Variants of an antibody Fv against an Agromyces DUF1330 domain-containing protein

The surface that the binder covered on its target, a DUF1330 domain-containing protein from Agromyces, was largely helical and bordered by strand and loop segments. It mixed leucines and alanines with polar and charged side chains. The binder was an antibody Fv, made of heavy-chain (HC) and light-chain (LC) variable domains. All structures and effects on binding were computed by a predictive model, and none was measured.

Target sequence: MCCLLWAQPGLEDDLVAYEDRVLALLPDYGIEVTERIRSDRGPQRPVEVQLYRVPGQALLDAYLADPRRLELAAERDRVVARTELFRVSSP

Starting design: VH: EVQLVQSGAEVKKPGASVKVSCKASGYTTTEAQVHWVRQAPGQGLEWIGGIFRPLGNTVYRRKFQGRVTMTADTSTSTVYMELSSLRSEDTAVYYCARQELNPEDVVWGQGTLVTVSS VL: DVQVTQSPSSLSASVGDRVTITCRSSQSITEEPELIYYSWYLHKPGKAPQLLIYEGSNRASGVPDRFSGSGSGTDFTLTISSLQPEDFATYYCMQSYAMNNTFGQGTKVEIK

In silico complex, binder last:
């Protein structure tokens, strides 16, 4: 899976710190972050690009429902302007 | 192959609680979701909630929030659902269902009849 | 809570008939709509529910190809192209998101 993340203006470092906290939960669900790339900034560009290996849909669903992730919803709303999430595969 | 074996039928009075067990056999359990679904007489299937093993995080249907508790015992591969403050409309067959990694891999228990009568 | 409305509530049909069952979800599209999916179950009295279709359109293992699922967004359809004697049962759609599952109210398919 691929995730593109845009930060609220001036909050790019706070977005990265927020992502550090939620991505730390992923090993409990067997989800591996295979790439995590911070872009050179610009208002049209995502601050961060992430690739995940998800073993199955049930694990991703459980991660989305993790209470520790849900407790951070206010911080996510504060720092994340836009998210795009979609399935990808290797050529 | 995983099989789910549920505890036996129960008869309860209004206001009591019931605790139904769901034991996985044939495998050492890893990460999975276990969901509880009921069917009252003449009614459709109703999802109650689920628990993610091994962490034990839960999601409940709002209708049951405050009356239902789901727990897991990793050492015995068993999940429990406890429903409190029972009413006659809680009379139903209660199923557990285990969702594996692949979305098509769902295993169901045999069902447990819970009868609530005055 | 999300509501899933299934139509029709019941129908009578003969062997060989084409049957169509529809579901509509009240779910507003969330931030990541690709994370919402639908499945279809068959349920007979005294048996556990049987998964027919997962992720909208994929047949589960051992499910005959007369069963097909289609749709997108909040609207989904199960089609049985030629009804067989073993297909008289109650059918349920289910929406899934973040471990939260919602069944439609069911469609009872009866022999005419």
């Amino acid at each position: 899976m691929c995730c593109l993340l845009w930060a609220q203006p001036g909050l790019e470092d706070d977005l990265v710190a927020y992502e550090d906290r939620v991505l730390a939960l992923l090993p409990d669900y067997g989800i591996e972050v295979t790439e995590r790339i911070r872009s050179d900034r610009g208002p049209q560009r995502p601050v961060e690009v992430q690739l995940y290996r998800v073993p199955g849909q049930a694990l991703l669903d459980a991660y989305l429902a993790d209470p520790r992730r849900l407790e951070l919803a206010a911080e996510r709303d504060r720092v994340v302007a836009r998210t795009e999430l979609f399935r990808v595969s290797s050529p | 192959e995983v099989q789910l074996v549920q505890s036996g039928a129960e008869v309860k009075k209004p206001g009591a609680s019931v605790k139904v067990s769901c034991k996985a056999s044939g495998y050492t359990t890893t990460e999975a979701q276990v969901h509880w679904v009921r069917q009252a007489p003449g009614q459709g299937l109703e999802w109650i909630g689920g628990i993610f093993r091994p962490l034990g995080n839960t999601v409940y249907r709002r209708k049951f929030q405050g009356r239902v508790t789901m727990t897991a015992d990793t050492s015995t591969s068993t999940v429990y659902m406890e429903l409190s403050s029972l009413r006659s409309e809680d009379t139903a067959v209660y199923y557990c269902a285990r969702q594996e990694l692949n979305p098509e891999d769902v295993v169901w228990g045999q069902g447990t009849l819970v009868t609530v009568s005055s | 809570d999300v509501q899933v409305t299934q139509s029709p509530s019941s129908l009578s049909a003969s062997v060989g008939d084409r049957v169509t069952i529809t579901c509509r979800s009240s779910q507003s599209i969330t931030e990541e709509p690709e994370l919402i999916y639908y499945s279809w179950y068959l349920h007979k009295p005294g048996k556990a529910p049987q998964l027919l279709i997962y992720e909208g359109s994929n047949r589960a293992s051992g499910v005959p190809d007369r069963f097909s699922g289609s749709g997108s967004g909040t609207d989904f359809t199960l089609t049985i192209s030629s009804l067989q004697p073993e297909d008289f049962a109650t059918y349920y759609c289910m929406q899934s998101y973040a471990m939260n599952n919602t069944f439609g109210q069911g469609t009872k398919v009866e022999i005419k």

Residues are numbered sequentially along each chain, without an antibody numbering scheme, and binder residues are marked HC or LC. In the starting model, the HC loops lay over target Y29, P55, A58, L59, A62 and P67. LC A98 and LC M99 sat on the helical stretch from target D61 to A65, LC L35 reached target L64 and L85, and LC Y37 rested on target Q57.

(1) LC A98P, in CDR-L3, was predicted to destabilize the complex severely relative to the starting design. The alanine had rested against target L64, whereas the proline variant could not be placed reliably on the target. Proline restricts the backbone and lacks an amide hydrogen, either of which may have disturbed the loop.

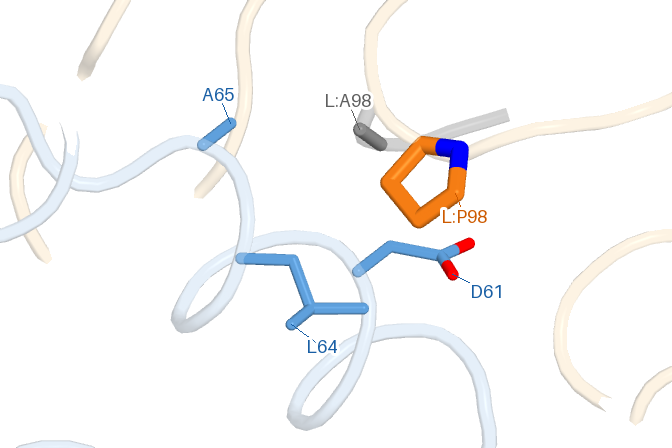
LC A98P is shown near target D61, L64 and A65, with the old side chain in gray, the new one in orange and target residues in blue. Here and below, any dashes link polar atoms that lie close in one sampled model; the text goes by what most predictions agree on, which may be fewer bonds.

(2) HC N57R, in CDR-H2, was computed to be favorable. The asparagine had hydrogen-bonded to target Y29 and lain against P67. Arginine kept the P67 contact and exchanged the hydrogen bond for a salt bridge with target D66, which apparently outweighed its proximity to the like charge of target R68. The backbones of LC A98 and LC M99 also gained hydrogen bonds to target D61. This became the best design so far, and the swap was carried forward.

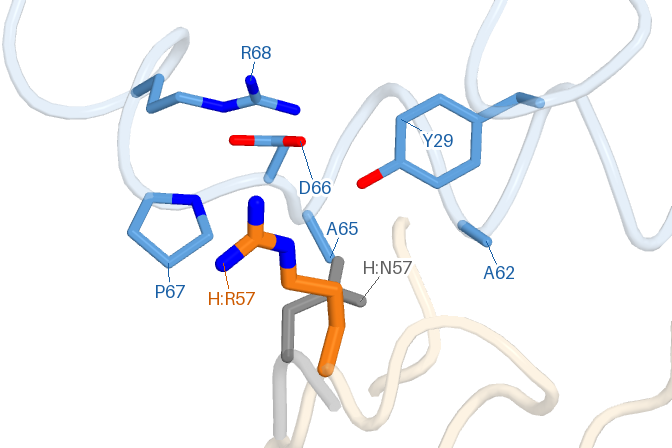
HC N57R is shown with target Y29, D66, P67 and R68.

(3) With LC E31R + LC L35W, both in CDR-L1, predicted affinity fell sharply. LC E31 had made no persistent contact, while LC L35 had nestled among target L60, L64 and L85. The variant had no dependable binding geometry. Tryptophan may have been too bulky for this leucine cluster, but its effect could not be separated from the charge reversal, and neither swap was kept.

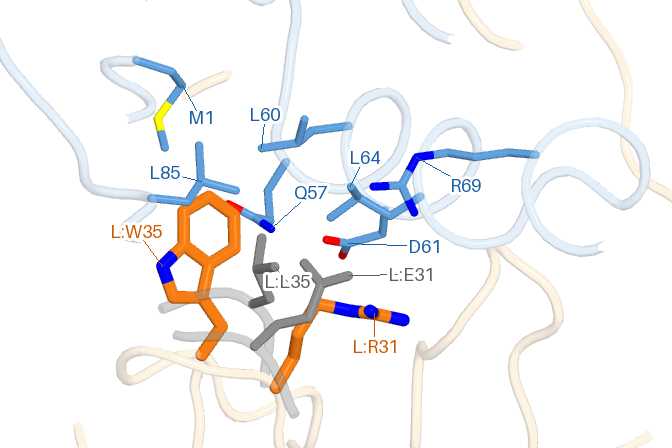
LC E31R + LC L35W is shown with target residues including L60, L64, R69 and L85.

(4) HC F52N + LC E31G gave a much poorer predicted binder. The ring of HC F52, in CDR-H2, had spanned target Y29, L59 and A62. Asparagine retained only A62 of these and added a hydrogen bond to the target A58 backbone. The glycine, replacing a glutamate with no lasting contact, merely grazed target R76. Neighboring contacts rearranged, with HC L55 reaching target L59 and HC L101 leaving it. Loss of aromatic packing was a plausible cause, although neither swap was tested alone.

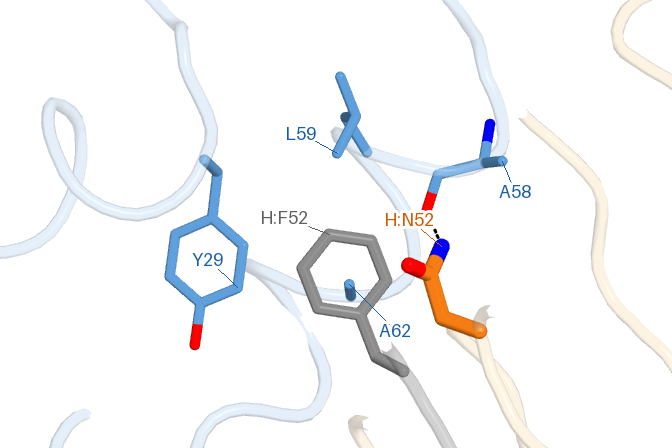
HC F52N is shown with target Y29, A58, L59 and A62.

(5) HC L55N + LC M99K was predicted to be strongly deleterious. HC L55, in CDR-H2, had leaned on target D28 and Y29, and LC M99, in CDR-L3, had covered target D61, A62 and A65. The model found no convincing arrangement for the new complex. Both swaps put polar groups where nonpolar side chains had met the target, so either could have been responsible.

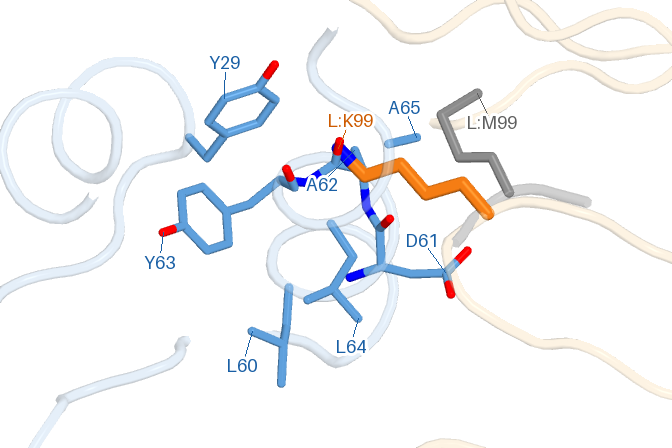
LC M99K is shown with the variant laid onto the earlier design's pose, near target D61, A62 and A65.

(6) HC L55F + LC L35H was computed to be highly unfavorable. The phenylalanine still touched target D28 but lost the leucine's contact with Y29. The histidine made no consistent contact, giving up target L60, L64 and L85. Each site thus lost hydrophobic packing, which probably accounted for the result, although their shares were unknown.

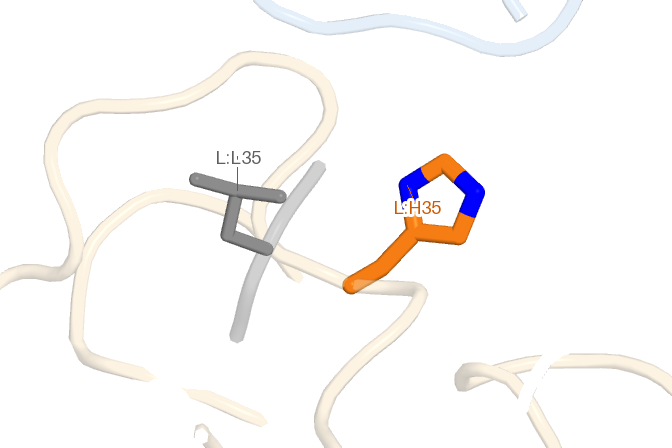
LC L35H is shown with the old binder laid onto the new pose and no target residue close enough to be drawn.

(7) LC A98H caused a large fall in predicted affinity. Like the alanine, histidine lay against target L64 and A65 and kept the backbone hydrogen bond to D61. Its neighbor LC M99 lost contact with target A65, while HC R57 gained contacts with target Y29 and D66. These modest changes did not explain the size of the fall, though a ring may have been hard to accommodate so near the helix.

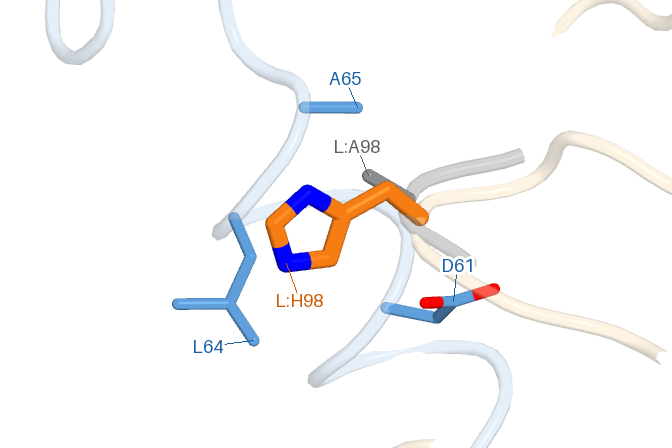
LC A98H is shown beside target D61, L64 and A65.

(8) HC L55W + HC L101S was predicted to destabilize the complex substantially. Tryptophan lost target Y29 and only brushed D28. The serine, in CDR-H3, preserved contact with target L59 and formed main-chain hydrogen bonds with Q57 and A58, while HC Q99 also reached target A58. The lost packing at HC position 55 may have outweighed these gains, but the paired swaps left this unresolved.

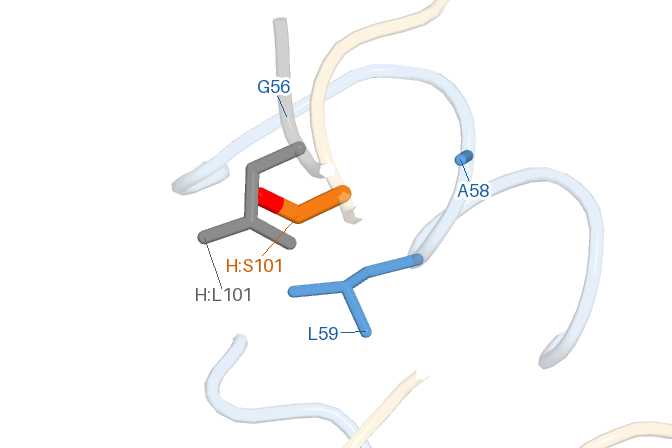
HC L101S is shown with target G56, A58 and L59.

(9) HC E100I, in CDR-H3, was predicted to be neutral. Glutamate and isoleucine each made only marginal contact with target A58, which suggested that this side chain contributed little to the interface. New contacts of HC Q99 with target A58, and of HC L101 with target P55 and G56, brought no clear benefit. The swap was not retained.

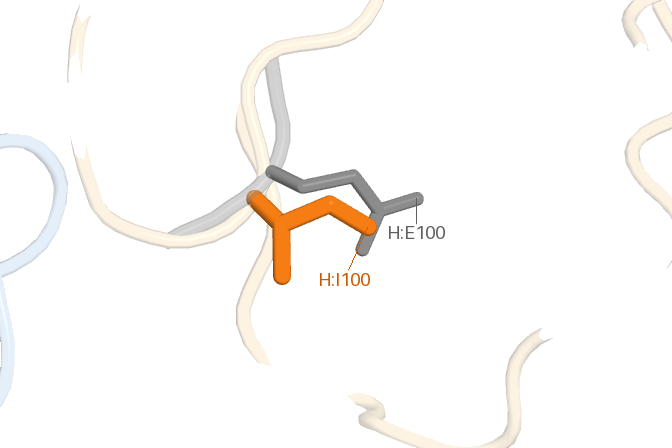
HC E100I is shown with no target residue near enough to be drawn.

(10) HC R57Q + LC A98K produced a far poorer predicted binder. Glutamine stayed on target P67 and replaced the D66 salt bridge with hydrogen bonds to target Y29 and the A62 backbone. Lysine scarcely reached target D61 and lost the alanine's contacts with L64 and A65. The whole binder shifted, gaining some contacts but losing others, including a salt bridge between LC E55 and target R87. A long side chain at LC position 98 might have forced this shift, although it was not tested separately.

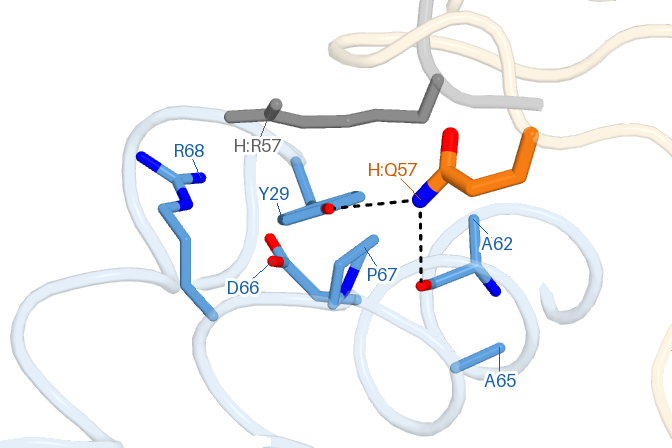
HC R57Q is shown among target Y29, A62, D66, P67 and R68.

(11) LC A98Y was computed to be very unfavorable. The alanine's fit against target D61, L64 and A65 gave way to a complex too uncertain to interpret. Together with the proline, histidine and lysine designs, this suggested that the position needed a small side chain on an ordinary backbone.

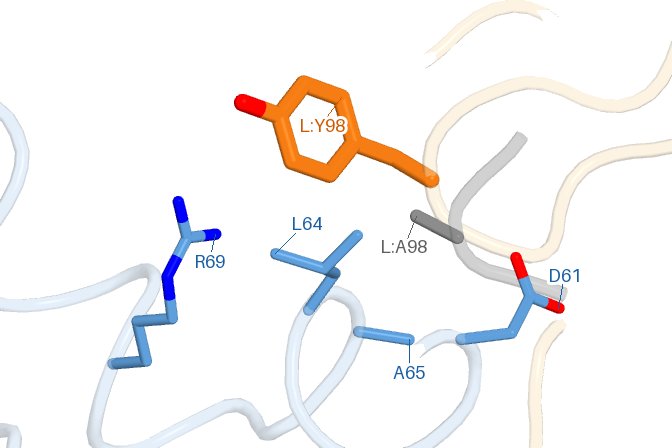
LC A98Y is shown with the variant laid onto the earlier design's pose, near target D61, L64, A65 and R69.

(12) LC E34T, in CDR-L1, left predicted affinity essentially unchanged. The glutamate had rested on target F86, whereas threonine only skimmed target L85. The F86 contact therefore appeared dispensable. The best design so far remained the one carrying HC N57R alone.

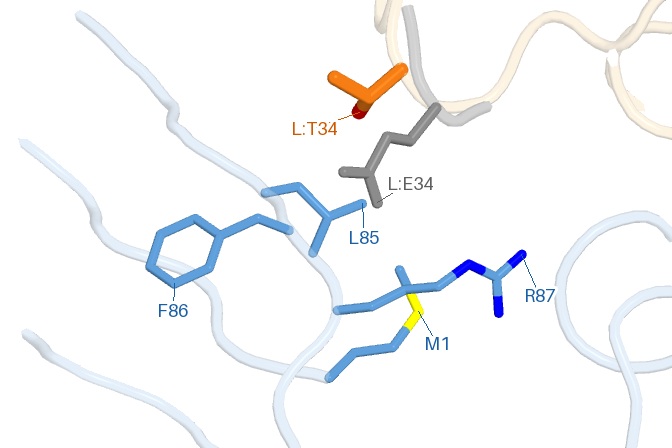
LC E34T is shown with target M1, L85, F86 and R87.

(13) LC M99F was predicted to be severely deleterious. Methionine had lain along target D61, A62 and A65, with its backbone hydrogen-bonded to D61, but the variant yielded no trustworthy placement. Because phenylalanine is also hydrophobic, the site probably depended on methionine's slender, flexible shape as well as its nonpolar character.

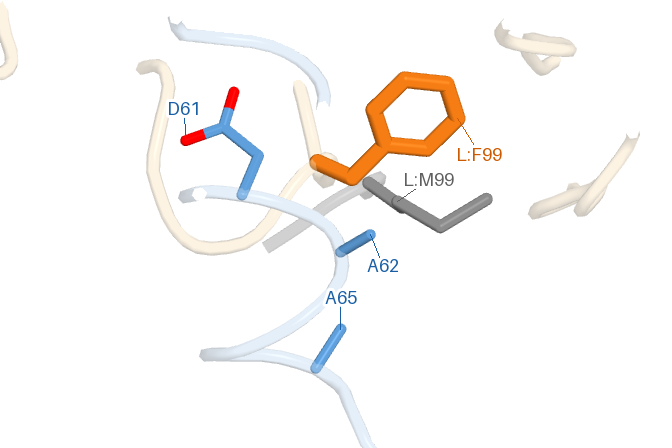
LC M99F is shown next to target D61, A62 and A65.

(14) Predicted affinity fell steeply with LC Y97M, in CDR-L3. The tyrosine had made only glancing contact with target D61 and L64, and methionine made none that persisted. However, the adjacent LC A98 and LC M99 lost their backbone hydrogen bonds to target D61. The ring may therefore have served mainly to hold the loop in position.

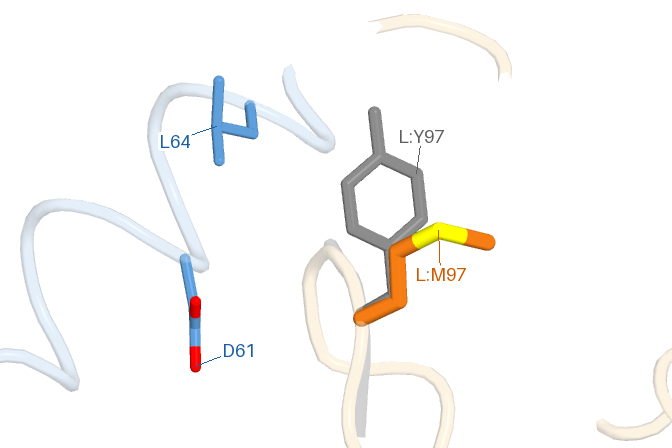
LC Y97M is shown with target D61 and L64.

(15) LC T30V, in CDR-L1, was predicted to stabilize the complex. Neither threonine nor valine engaged the target consistently, so the effect was presumably indirect. LC E31 came to lie against target R76 and LC Y97 against target L64, while LC E34 left target F86. Replacing a hydroxyl with a methyl group may have altered how the loop settled. The swap was carried forward with HC N57R in the new best design so far.

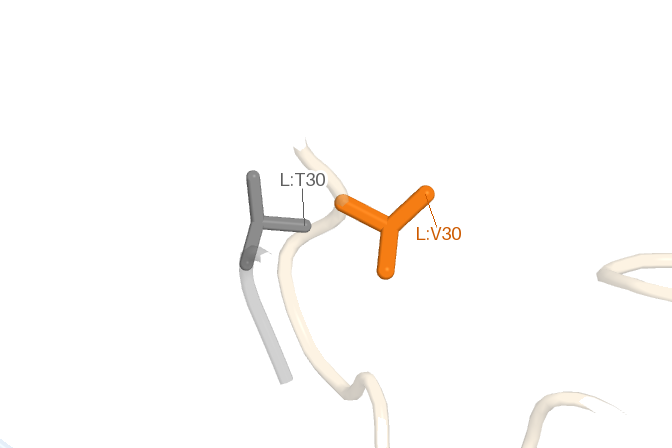
LC T30V is shown with no target residue within drawing range.

(16) LC E31Y + LC E55W was computed to be strongly unfavorable. LC E31 had formed a salt bridge with target R69 and touched R76, but tyrosine made only faint contact with target L85. In CDR-L2, tryptophan lay against target R87 without the salt bridge that LC E55 had supplied. LC E32 also lost its salt bridge with target R76, and LC L35 withdrew from target L60 and L64. The pair of swaps probably removed useful charge pairing with the target's arginines.

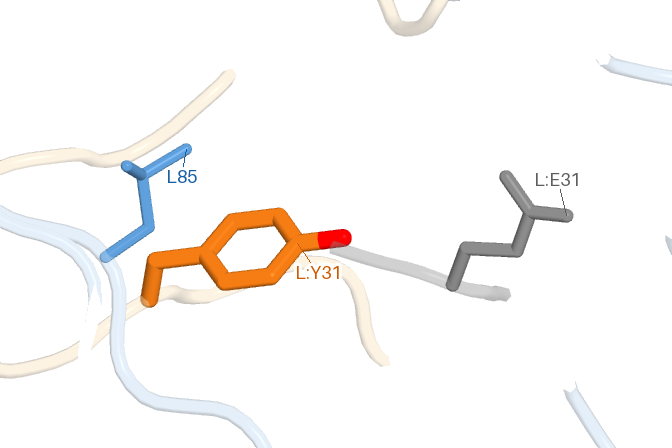
LC E31Y is shown near target L85, with the old binder laid onto the new pose.

(17) LC L35I gave a poorer predicted binder. Leucine had reached target L60, L64 and L85, whereas isoleucine reached only L64. LC E31 lost its contacts with target R69 and R76, and HC Q33 lost a hydrogen bond to target D61, although LC E34 and LC M99 gained some packing. Since the two side chains are isomers, shape was the likely cause: isoleucine branches nearer the backbone and seemed to fill the leucine cluster less well.

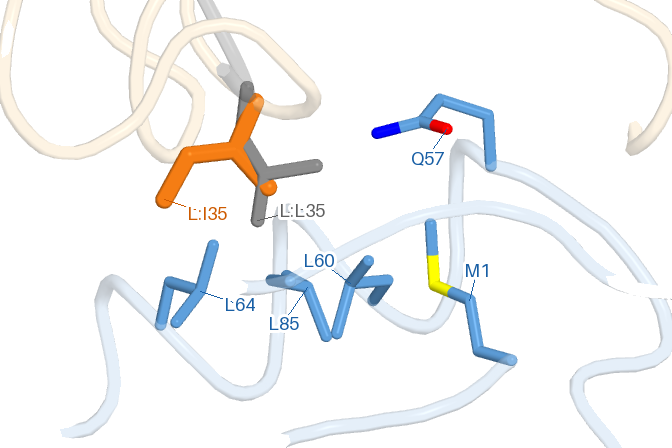
LC L35I is shown with target residues including L60, L64 and L85.

(18) With HC R57N + LC E32Y, predicted affinity rose sharply. In CDR-L1, tyrosine gave up the glutamate's salt bridge with target R76 and settled against target C3, L64, R76, T83 and L85, a largely nonpolar patch between helices and strands that would suit an aromatic ring. In the best design so far, HC R57 no longer paired with target D66 but was still close to target R68. The restored asparagine removed that like-charge approach, kept target P67 and hydrogen-bonded to target Y29 and D66. LC E31 gained a salt bridge with target R76 and LC E34 engaged target L85, while HC Q33, LC A98 and LC M99 lost their hydrogen bonds to target D61. Neither swap was tested alone in this background, so the gain belonged to the pair, and both were kept.

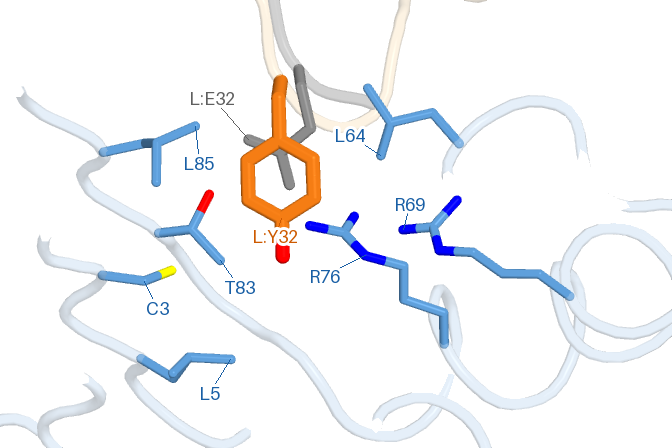
LC E32Y is shown with target residues including C3, L64, R76, T83 and L85.

Design 18 was the best overall and a far better predicted binder than the starting design, with a confidently modelled interface. Because HC position 57 had returned to asparagine, it differed from the start only by LC T30V + LC E32Y.

Final design: VH: EVQLVQSGAEVKKPGASVKVSCKASGYTTTEAQVHWVRQAPGQGLEWIGGIFRPLGNTVYRRKFQGRVTMTADTSTSTVYMELSSLRSEDTAVYYCARQELNPEDVVWGQGTLVTVSS VL: DVQVTQSPSSLSASVGDRVTITCRSSQSIVEYPELIYYSWYLHKPGKAPQLLIYEGSNRASGVPDRFSGSGSGTDFTLTISSLQPEDFATYYCMQSYAMNNTFGQGTKVEIK

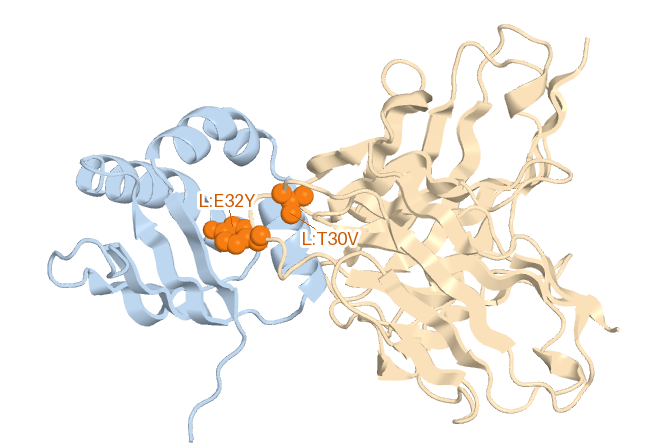
The whole final complex is shown with the target in pale blue, the binder in pale orange and the side chains that differ from the start as orange spheres.

Taken together, the predictions favored a close, mostly nonpolar fit along the target helix bearing L60, A62, L64 and A65. Single swaps gave the clearest evidence, supporting a small alanine at LC 98, a flexible methionine at LC 99 and leucine at LC 35. They also supported tyrosine at LC 97 and valine at LC 30, both of which probably helped to position their loops.

Paired swaps pointed less directly to phenylalanine at HC 52 and leucines at HC 55 and HC 101, covering target Y29 and L59, and to glutamates at LC 31 and LC 55, facing target R69, R76 and R87. The most favorable combination placed tyrosine at LC 32 on the patch around target L64 and L85, with asparagine at HC 57 between target Y29 and D66. Arginine had been preferred at HC 57 in the starting background, so that choice may depend on context. HC 100 and LC 34 each tolerated the one swap tried.

The predictions argued against proline or bulky residues at LC 98, a rigid ring at LC 99 and even a conservative change of shape at LC 35. They also disfavored designs that gave up hydrophobic packing on target Y29 or removed the LC 31 and LC 55 glutamates together.